# Reading a minibinder interface with a bacterial DUF1508 protein

The target, a bacterial DUF1508 domain-containing protein: MGKFVIYRKNSGYDFHLKAANGETIGTSEIYTKKDACVDGIESVIRCAEAAKIEDQTVRGYLAQKNPKFEIYQEQKGGYCFRLLEKSGQMILESQAYTAKASCRNGIRSVRVNAPSAEVEMDEIQ

The starting minibinder, 88 residues long: SEEEYRLYEKLQESYALIALYKEKNPEVSDDEVYRALKEAALKLKEEHGISYEQLVRLAEAAYESGDEAEKKMFGRLLEYLRAQKAAQ

Modelled complex:
């Protein structure tokens, strides 16, 4: 079973979405308040299933409306995804993948794990 | 269309799952990957009642969006599908 884990940071809070095997699928931005972090989790749950994928690595790509997943290449050439909510705010971002198919599998993992994931606070701060 | 977009996503996801399987099982050949992709594409066609023309369009979109490995496999798929379309 997947889960959201909220971590206390020096400047606020972030969350990780984790797969059932404990691997981090994606990480949020840092929120200054815990309530905003929780709202971000709720946004991932609302957006993940239906959000379309905008693959920005393709020349002439077809733009998608928010909420959307964006696939992009980072500076070292790896493929990453991010999830944008309706406002355009980034609510989840992945690690870099060497293959684009792996990045798409990460997006699939978000869609599979987010709807039923429970929310935990990391008690070891 | 919305339906066409979702079928396109399903086709890409099929390849992504096959690629993940090959990553975990390195002795799987490229021919086996292609055959699995072809089978998935034909199953998608059957399940959704789409024509070869529609399936060609979806595979073309997947080819265009693919990295080098994806283009190799979807290129082979396109050769097959175009031949099937022409035979109708």
């Amino acid at each position: 079973m997947g889960k959201f884990v909220i971590y206390r940071k020096n400047s606020g809070y972030d969350f990780h979405l984790k797969a059932a095997n404990g691997e981090t699928i994606g990480t949020s931005e840092i929120y200054t308040k815990k309530d905003a972090c929780v709202d971000g989790i709720e946004s991932v749950i609302r957006c993940a299933e239906a959000a379309k994928i905008e693959d920005q690595t393709v020349r002439g790509y077809l733009a998608q409306k928010n909420p959307k997943f964006e696939i992009y290449q980072e500076q070292k050439g790896g493929y990453c995804f991010r999830l944008l909510e309706k406002s355009g705010q980034m609510i989840l971002e992945s690690q870099a993948y060497t293959a684009k198919a792996s990045c798409r599998n990460g997006i699939r993992s978000v869609r599979v794990n987010a709807p039923s994931a429970e929310v935990e606070m990391d008690e070891i701060q | 269309s919305e339906e066409e977009y979702r079928l396109y996503e399903k086709l890409q996801e099929s390849y992504a799952l096959i690629a993940l399987y090959k990553e975990k099982n390195p002795e799987v050949s490229d021919d086996e990957v292609y055959r699995a992709l072809k089978e998935a594409a034909l199953k998608l066609k059957e399940e959704h009642g789409i024509s070869y023309e529609q399936l060609v369009r979806l595979a073309e979109a997947a080819y265009e969006s693919g990295d080098e490995a994806e283009k190799k496999m979807f290129g082979r798929l396109l050769e097959y599908l175009r031949a099937q379309k022409a035979a109708q």

The site centered on a target helix carrying the positively charged Lys100, Arg104, Arg108 and Arg111 around the smaller Ala101, Ser102 and Asn105. Binder helix 1 lay against it, while the binder's Ser65, Asp67 and Glu70 approached from the junction of helices 3 and 4.

All structures and binding effects here were computed, and none was tested experimentally. Each step modified the reference, meaning the best design up to that point.

## 1. Positions 15 and 20

The takeaway for tyrosine 15 to phenylalanine with leucine 20 to isoleucine was that predicted binding improved, and both were carried forward. In helix 1, Phe15 rested on target Ala101 as tyrosine had. Leu20 had only grazed target Asn105, whereas Ile20 fitted against both Ser102 and Asn105. That fit may explain the gain, although the substitutions were not separated here.

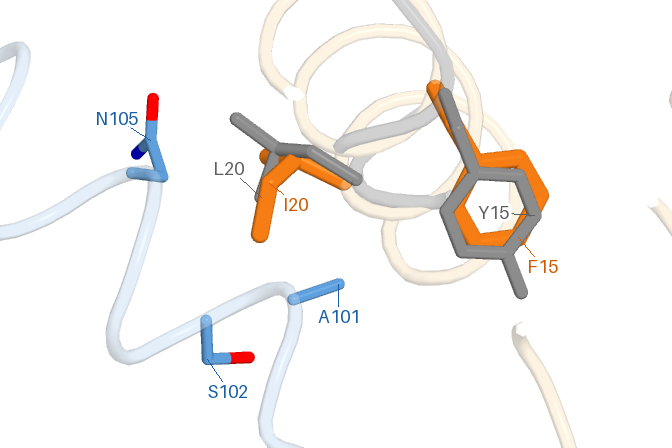
Leucine 20 to isoleucine and tyrosine 15 to phenylalanine beside target Ala101, Ser102 and Asn105, with old side chains gray, new ones orange and target residues blue. These views use one predicted model apiece and draw its polar contacts as dashes; the text follows the consensus of the predictions, so the two can differ.

## 2. Position 20

When isoleucine 20 was changed to lysine, the modeled complex was far weaker. Lysine still reached target Asn105 but lost Ser102. It probably fitted less snugly, and it brought positive charge toward an already positive helix.

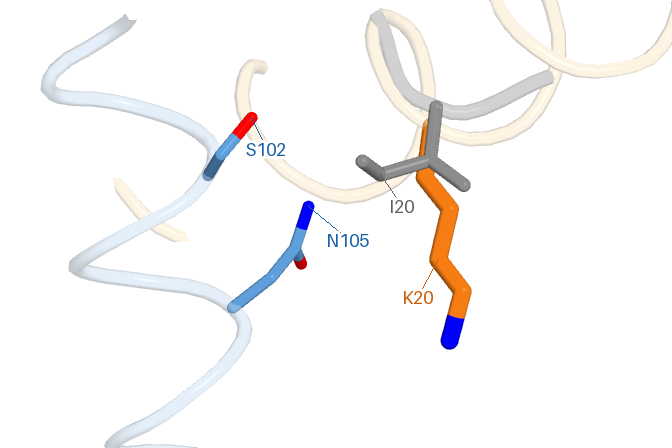
Isoleucine 20 to lysine beside target Ser102 and Asn105.

## 3. Positions 9 and 19

Per the model, glutamate 9 to lysine with alanine 19 to glutamate probably lowered affinity sharply. Glu9 had formed a salt bridge with target Arg111, and Ala19 had brushed target Ala101. The variant could not be placed reliably, so repulsion between Lys9 and that arginine was only a possible cause.

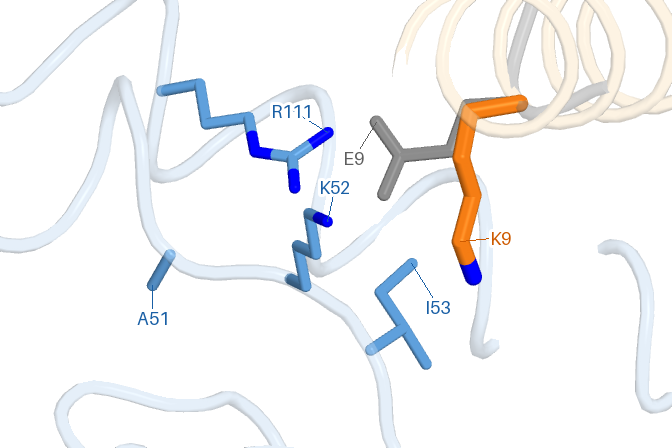
Glutamate 9 to lysine, overlaid on the earlier pose, beside target Ala51, Lys52, Ile53 and Arg111.

## 4. Positions 16, 23 and 44

Alanine 16 to aspartate, glutamate 23 to aspartate and leucine 44 to phenylalanine together gave a predicted improvement, and all entered the reference. Asp16 kept alanine's contact with target Ala101, gave up Asn105, and formed salt bridges with Arg104 and Arg108. Asp23 settled against target Ala99, whereas Glu23 had skimmed target Ser102. Position 44, in helix 2, made no lasting contact either way.

The binder's Tyr5 and Arg6 lost their hold on target Ala50, Lys52 and Ile53. A carboxylate between two arginines plausibly outweighed that loss, though its contribution was not isolated.

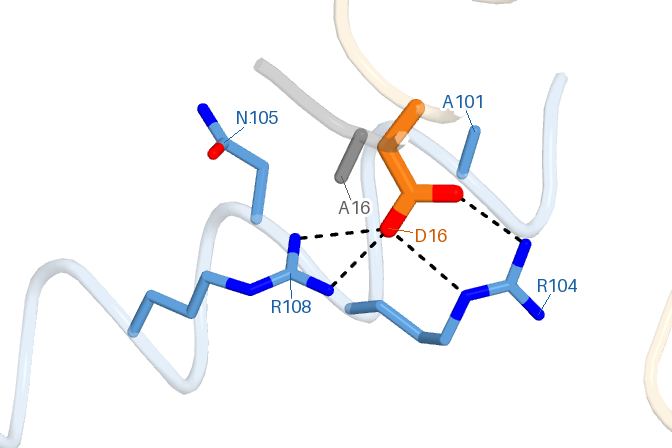
Alanine 16 to aspartate beside target Ala101, Arg104, Asn105 and Arg108.

## 5. Position 67

The computed affinity after changing aspartate 67 to threonine trailed that of the reference by a wide margin. This loop residue still lay against target Tyr79 and Lys100, but its hydrogen bond to the Lys100 backbone vanished. Binder Tyr5 and Arg6 regained their contacts without making up the difference, suggesting that the loop's bond mattered more.

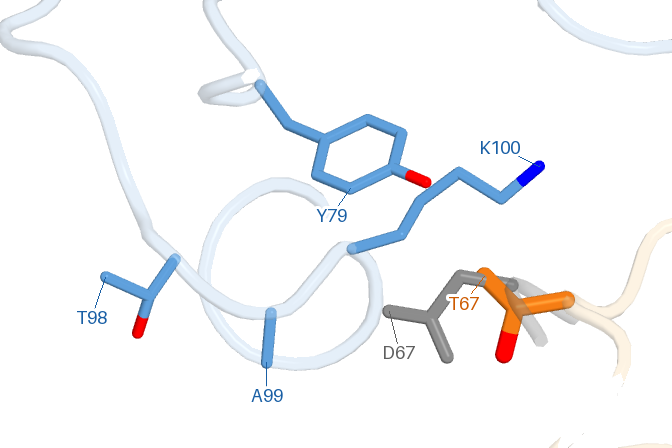
Aspartate 67 to threonine beside target Tyr79, Thr98, Ala99 and Lys100.

## 6. Positions 64 and 66

The short version for glutamate 64 to leucine with glycine 66 to glutamate was much worse predicted binding. Position 64 only grazed target Val58 in either form. Glu66 gained a salt bridge with target Arg59, but binder Ser65 and Asp67 lost their hydrogen bonds to target Lys100, and Asp67 left target Tyr79. The new ion pair apparently could not repay the disturbed loop.

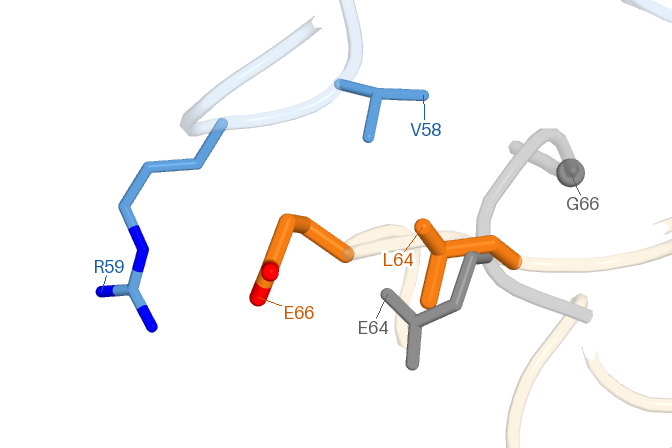
Glycine 66 to glutamate and glutamate 64 to leucine beside target Val58 and Arg59, with the old binder overlaid on the new pose.

## 7. Positions 16, 20 and 65

For aspartate 16 to tyrosine, isoleucine 20 to threonine and serine 65 to methionine, the takeaway was that predicted binding deteriorated greatly. At stake were Asp16's salt bridges, Ile20's packing and Ser65's backbone hydrogen bonds to target Lys100 and Arg104. No dependable arrangement emerged, so the blame could not be divided.

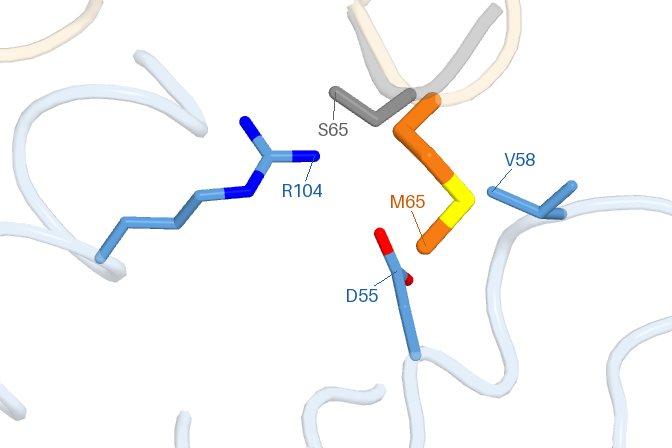
Serine 65 to methionine beside target Asp55, Val58 and Arg104.

## 8. Positions 20 and 23

When isoleucine 20 to leucine and aspartate 23 to histidine were introduced, the modeled complex was about as tight, and the reference stayed. Leu20 covered target Ala101, Ser102 and Asn105 as isoleucine had, while His23 let go of target Ala99. Renewed contacts from binder Tyr5 and Arg6 may have compensated.

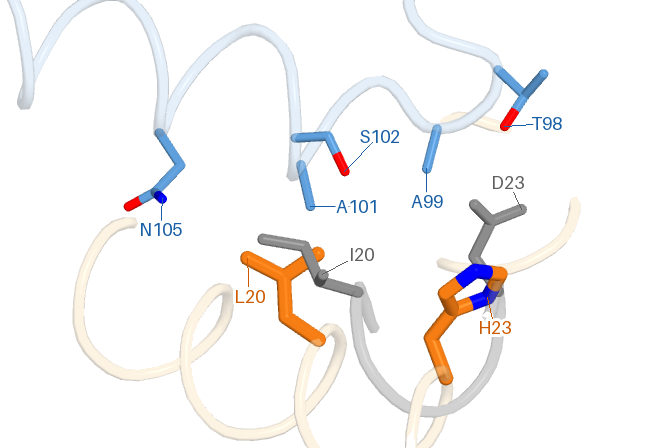
Isoleucine 20 to leucine and aspartate 23 to histidine beside target Thr98, Ala99, Ala101, Ser102 and Asn105.

## 9. Positions 12, 16 and 64

According to the model, glutamine 12 to valine, aspartate 16 to lysine and glutamate 64 to aspartate probably cut affinity severely. Gln12 had leaned on target Arg104, and Glu64 had been marginal. Lys16 put a positive charge where aspartate had paired with two target arginines, making it the natural suspect, but there was no trustworthy structure to check.

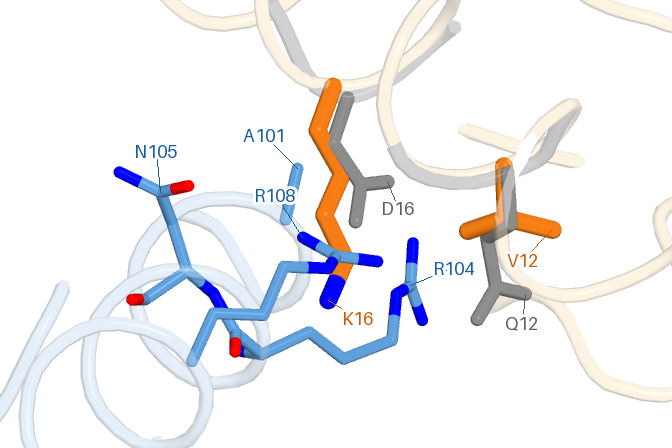
Aspartate 16 to lysine and glutamine 12 to valine, overlaid on the earlier pose, beside target Ala101, Arg104, Asn105 and Arg108.

## 10. Position 19

Alanine 19 to phenylalanine was a predicted improvement on this target and joined the reference. Like alanine, the larger ring only brushed target Ala101, so the contacts did not explain the gain.

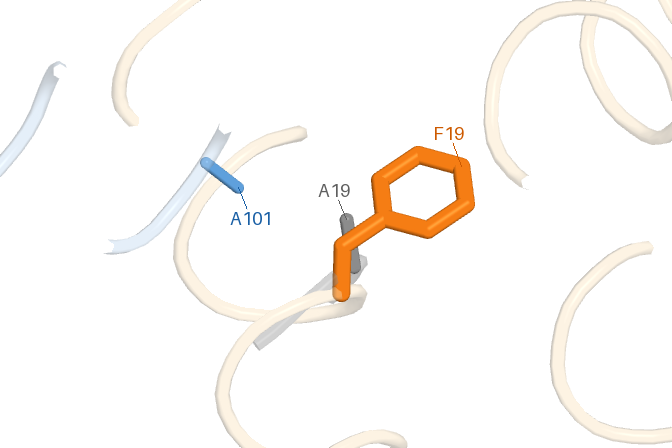
Alanine 19 to phenylalanine beside target Ala101.

## 11. Positions 23 and 65

The affinity expected from aspartate 23 to phenylalanine with serine 65 to alanine fell far below the reference's. Asp23 by now hydrogen-bonded to target Thr98, which a phenyl ring could not do. Ser65 bonded through its backbone, which alanine retains, though its hydroxyl might have shaped the end of helix 3. The variant's placement was uncertain, leaving the cause open.

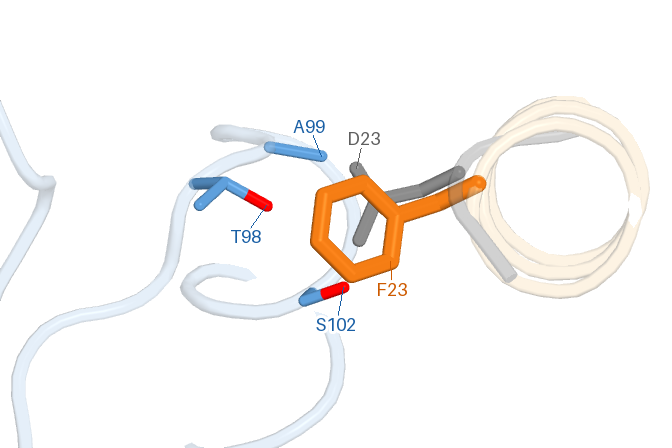
Aspartate 23 to phenylalanine, overlaid on the earlier pose, beside target Thr98, Ala99 and Ser102.

## 12. Position 66

In short, glycine 66 to glutamine likely worsened binding in the model. Both residues only skimmed target Lys100 and Arg104. Elsewhere, binder Glu2 and Glu9 gained salt bridges with target Lys52 and Arg111, while binder Asp23 lost target Thr98 and Ala99. Glycine's backbone freedom may have helped seat the whole binder.

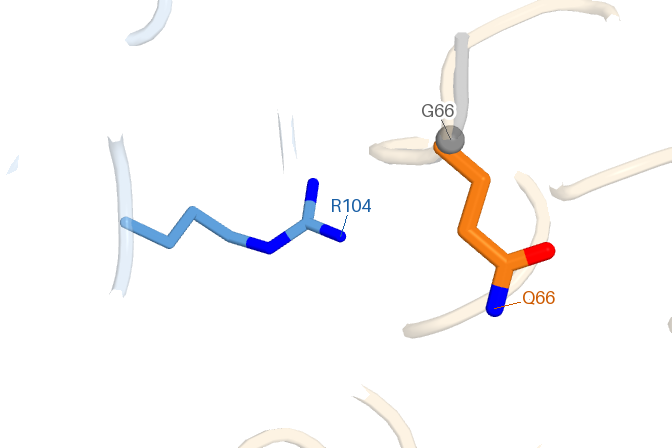
Glycine 66 to glutamine beside target Arg104.

## 13. Position 20

The takeaway for isoleucine 20 to leucine, this time alone, was that predicted binding deteriorated. Leucine met the same target residues, but binder Asp23 lost its hydrogen bond to target Thr98. Isoleucine's branching may have helped position that neighbor, an advantage perhaps hidden in step 8, where Asp23 was also replaced.

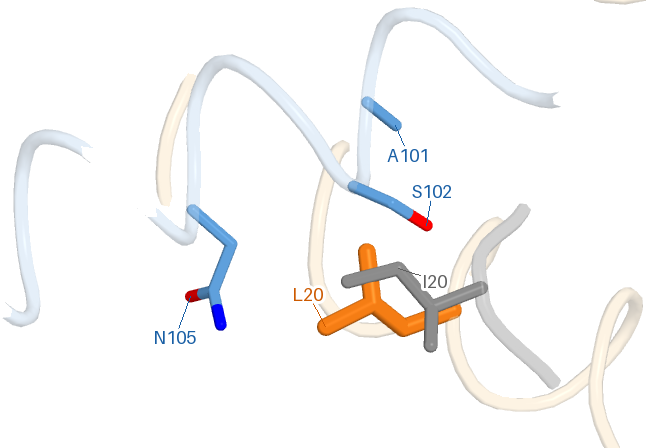
Isoleucine 20 to leucine beside target Ala101, Ser102 and Asn105.

## 14. Positions 9 and 67

With glutamate 9 changed to aspartate and aspartate 67 to glutamate, the computed complex was weaker. Position 9 went from glancing contacts to a salt bridge with target Arg108, and Glu67 preserved aspartate's contacts with target Tyr79 and Lys100. Nothing in those contacts accounted for the decline.

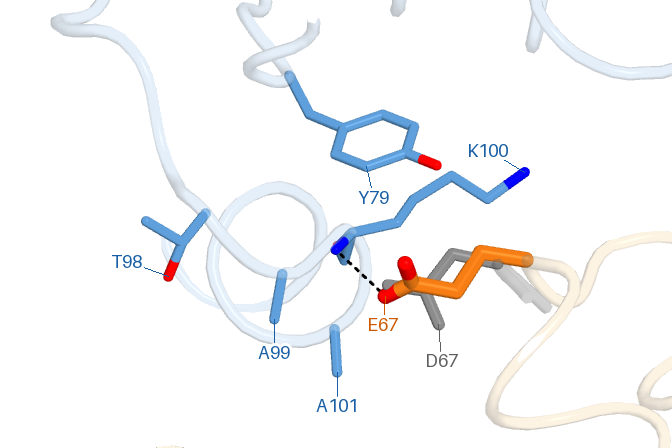
Aspartate 67 to glutamate beside target Tyr79, Thr98, Ala99, Lys100 and Ala101.

## 15. Position 23

Per the model, aspartate 23 to glutamate probably left affinity about the same, and it was not adopted. The longer side chain traded target Thr98 and Ala99 for a hydrogen bond to Ser102, apparently an even exchange.

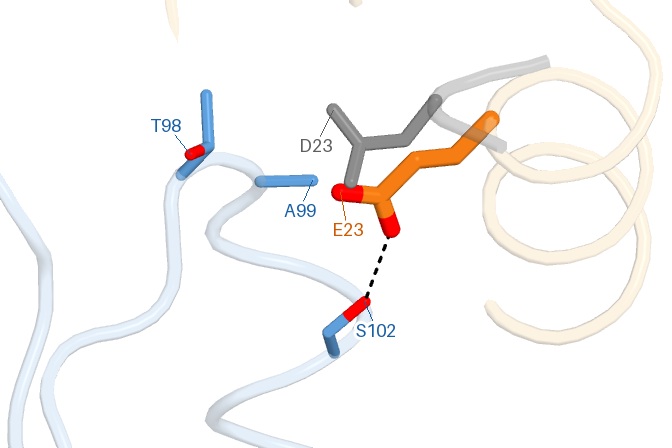
Aspartate 23 to glutamate beside target Thr98, Ala99 and Ser102.

## 16. Positions 16 and 67

Aspartate 16 to glutamate with aspartate 67 to asparagine brought a large predicted impairment. One substitution lengthened the side chain bridging target Arg104 and Arg108, and the other removed a negative charge beside target Lys100. Reach, charge or both may have mattered, but the model found no convincing binding geometry.

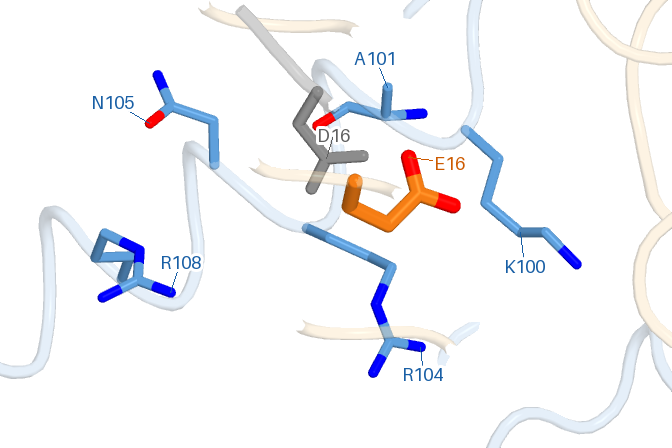
Aspartate 16 to glutamate beside target Lys100, Ala101, Arg104, Asn105 and Arg108.

## 17. Positions 4, 45 and 74

The predicted affinity conferred by glutamate 4 to phenylalanine, lysine 45 to phenylalanine and phenylalanine 74 to tyrosine roughly equaled that of the reference, which was retained. These positions, in helices 1, 2 and 4, had no persistent target contact before or after, which probably explained the indifference.

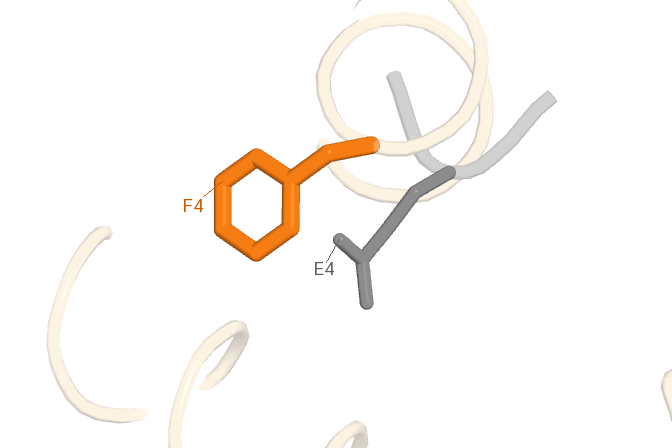
Glutamate 4 to phenylalanine, with no target residue close enough to draw.

## What this target wants from a binder

The best design came from step 10, with a confidently modeled interface and far better predicted binding than the start. It carried the new residues Phe15, Asp16, Phe19, Ile20, Asp23 and Phe44.

Its sequence: SEEEYRLYEKLQESFDLIFIYKDKNPEVSDDEVYRALKEAALKFKEEHGISYEQLVRLAEAAYESGDEAEKKMFGRLLEYLRAQKAAQ

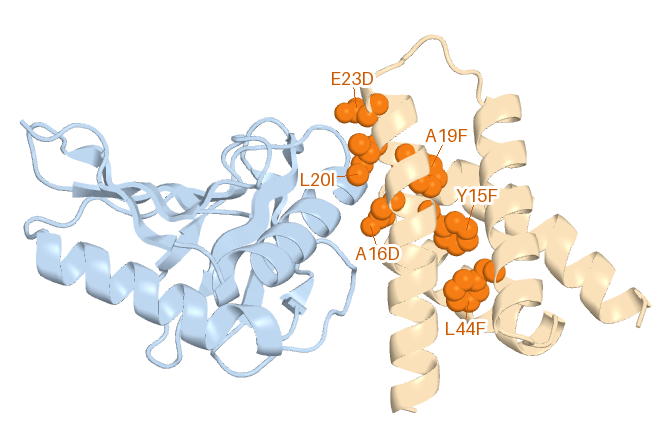
The final complex, with the target pale blue, the binder pale orange and side chains that differ from the start as orange spheres.

Along binder helix 1, the predictions favored aspartate at 16 to pair with target Arg104 and Arg108, isoleucine at 20 to cover target Ala101, Ser102 and Asn105, and a polar residue at 23, where either acid served. Binder Gln12 and Glu13 added packing against the same arginines, and Phe19 helped for reasons the contacts did not reveal.

Around the binder's loop, they favored keeping Ser65 with its backbone hydrogen bonds, glycine at 66, and aspartate at 67 against target Tyr79 and Lys100. Binder Glu70 supplied a further salt bridge to target Arg104.

The predictions argued against lysines facing the positive target helix and against side chains at position 66. They also counseled caution with conservative substitutions at 16, 20 and 67, and with new salt bridges won at the expense of established hydrogen bonds.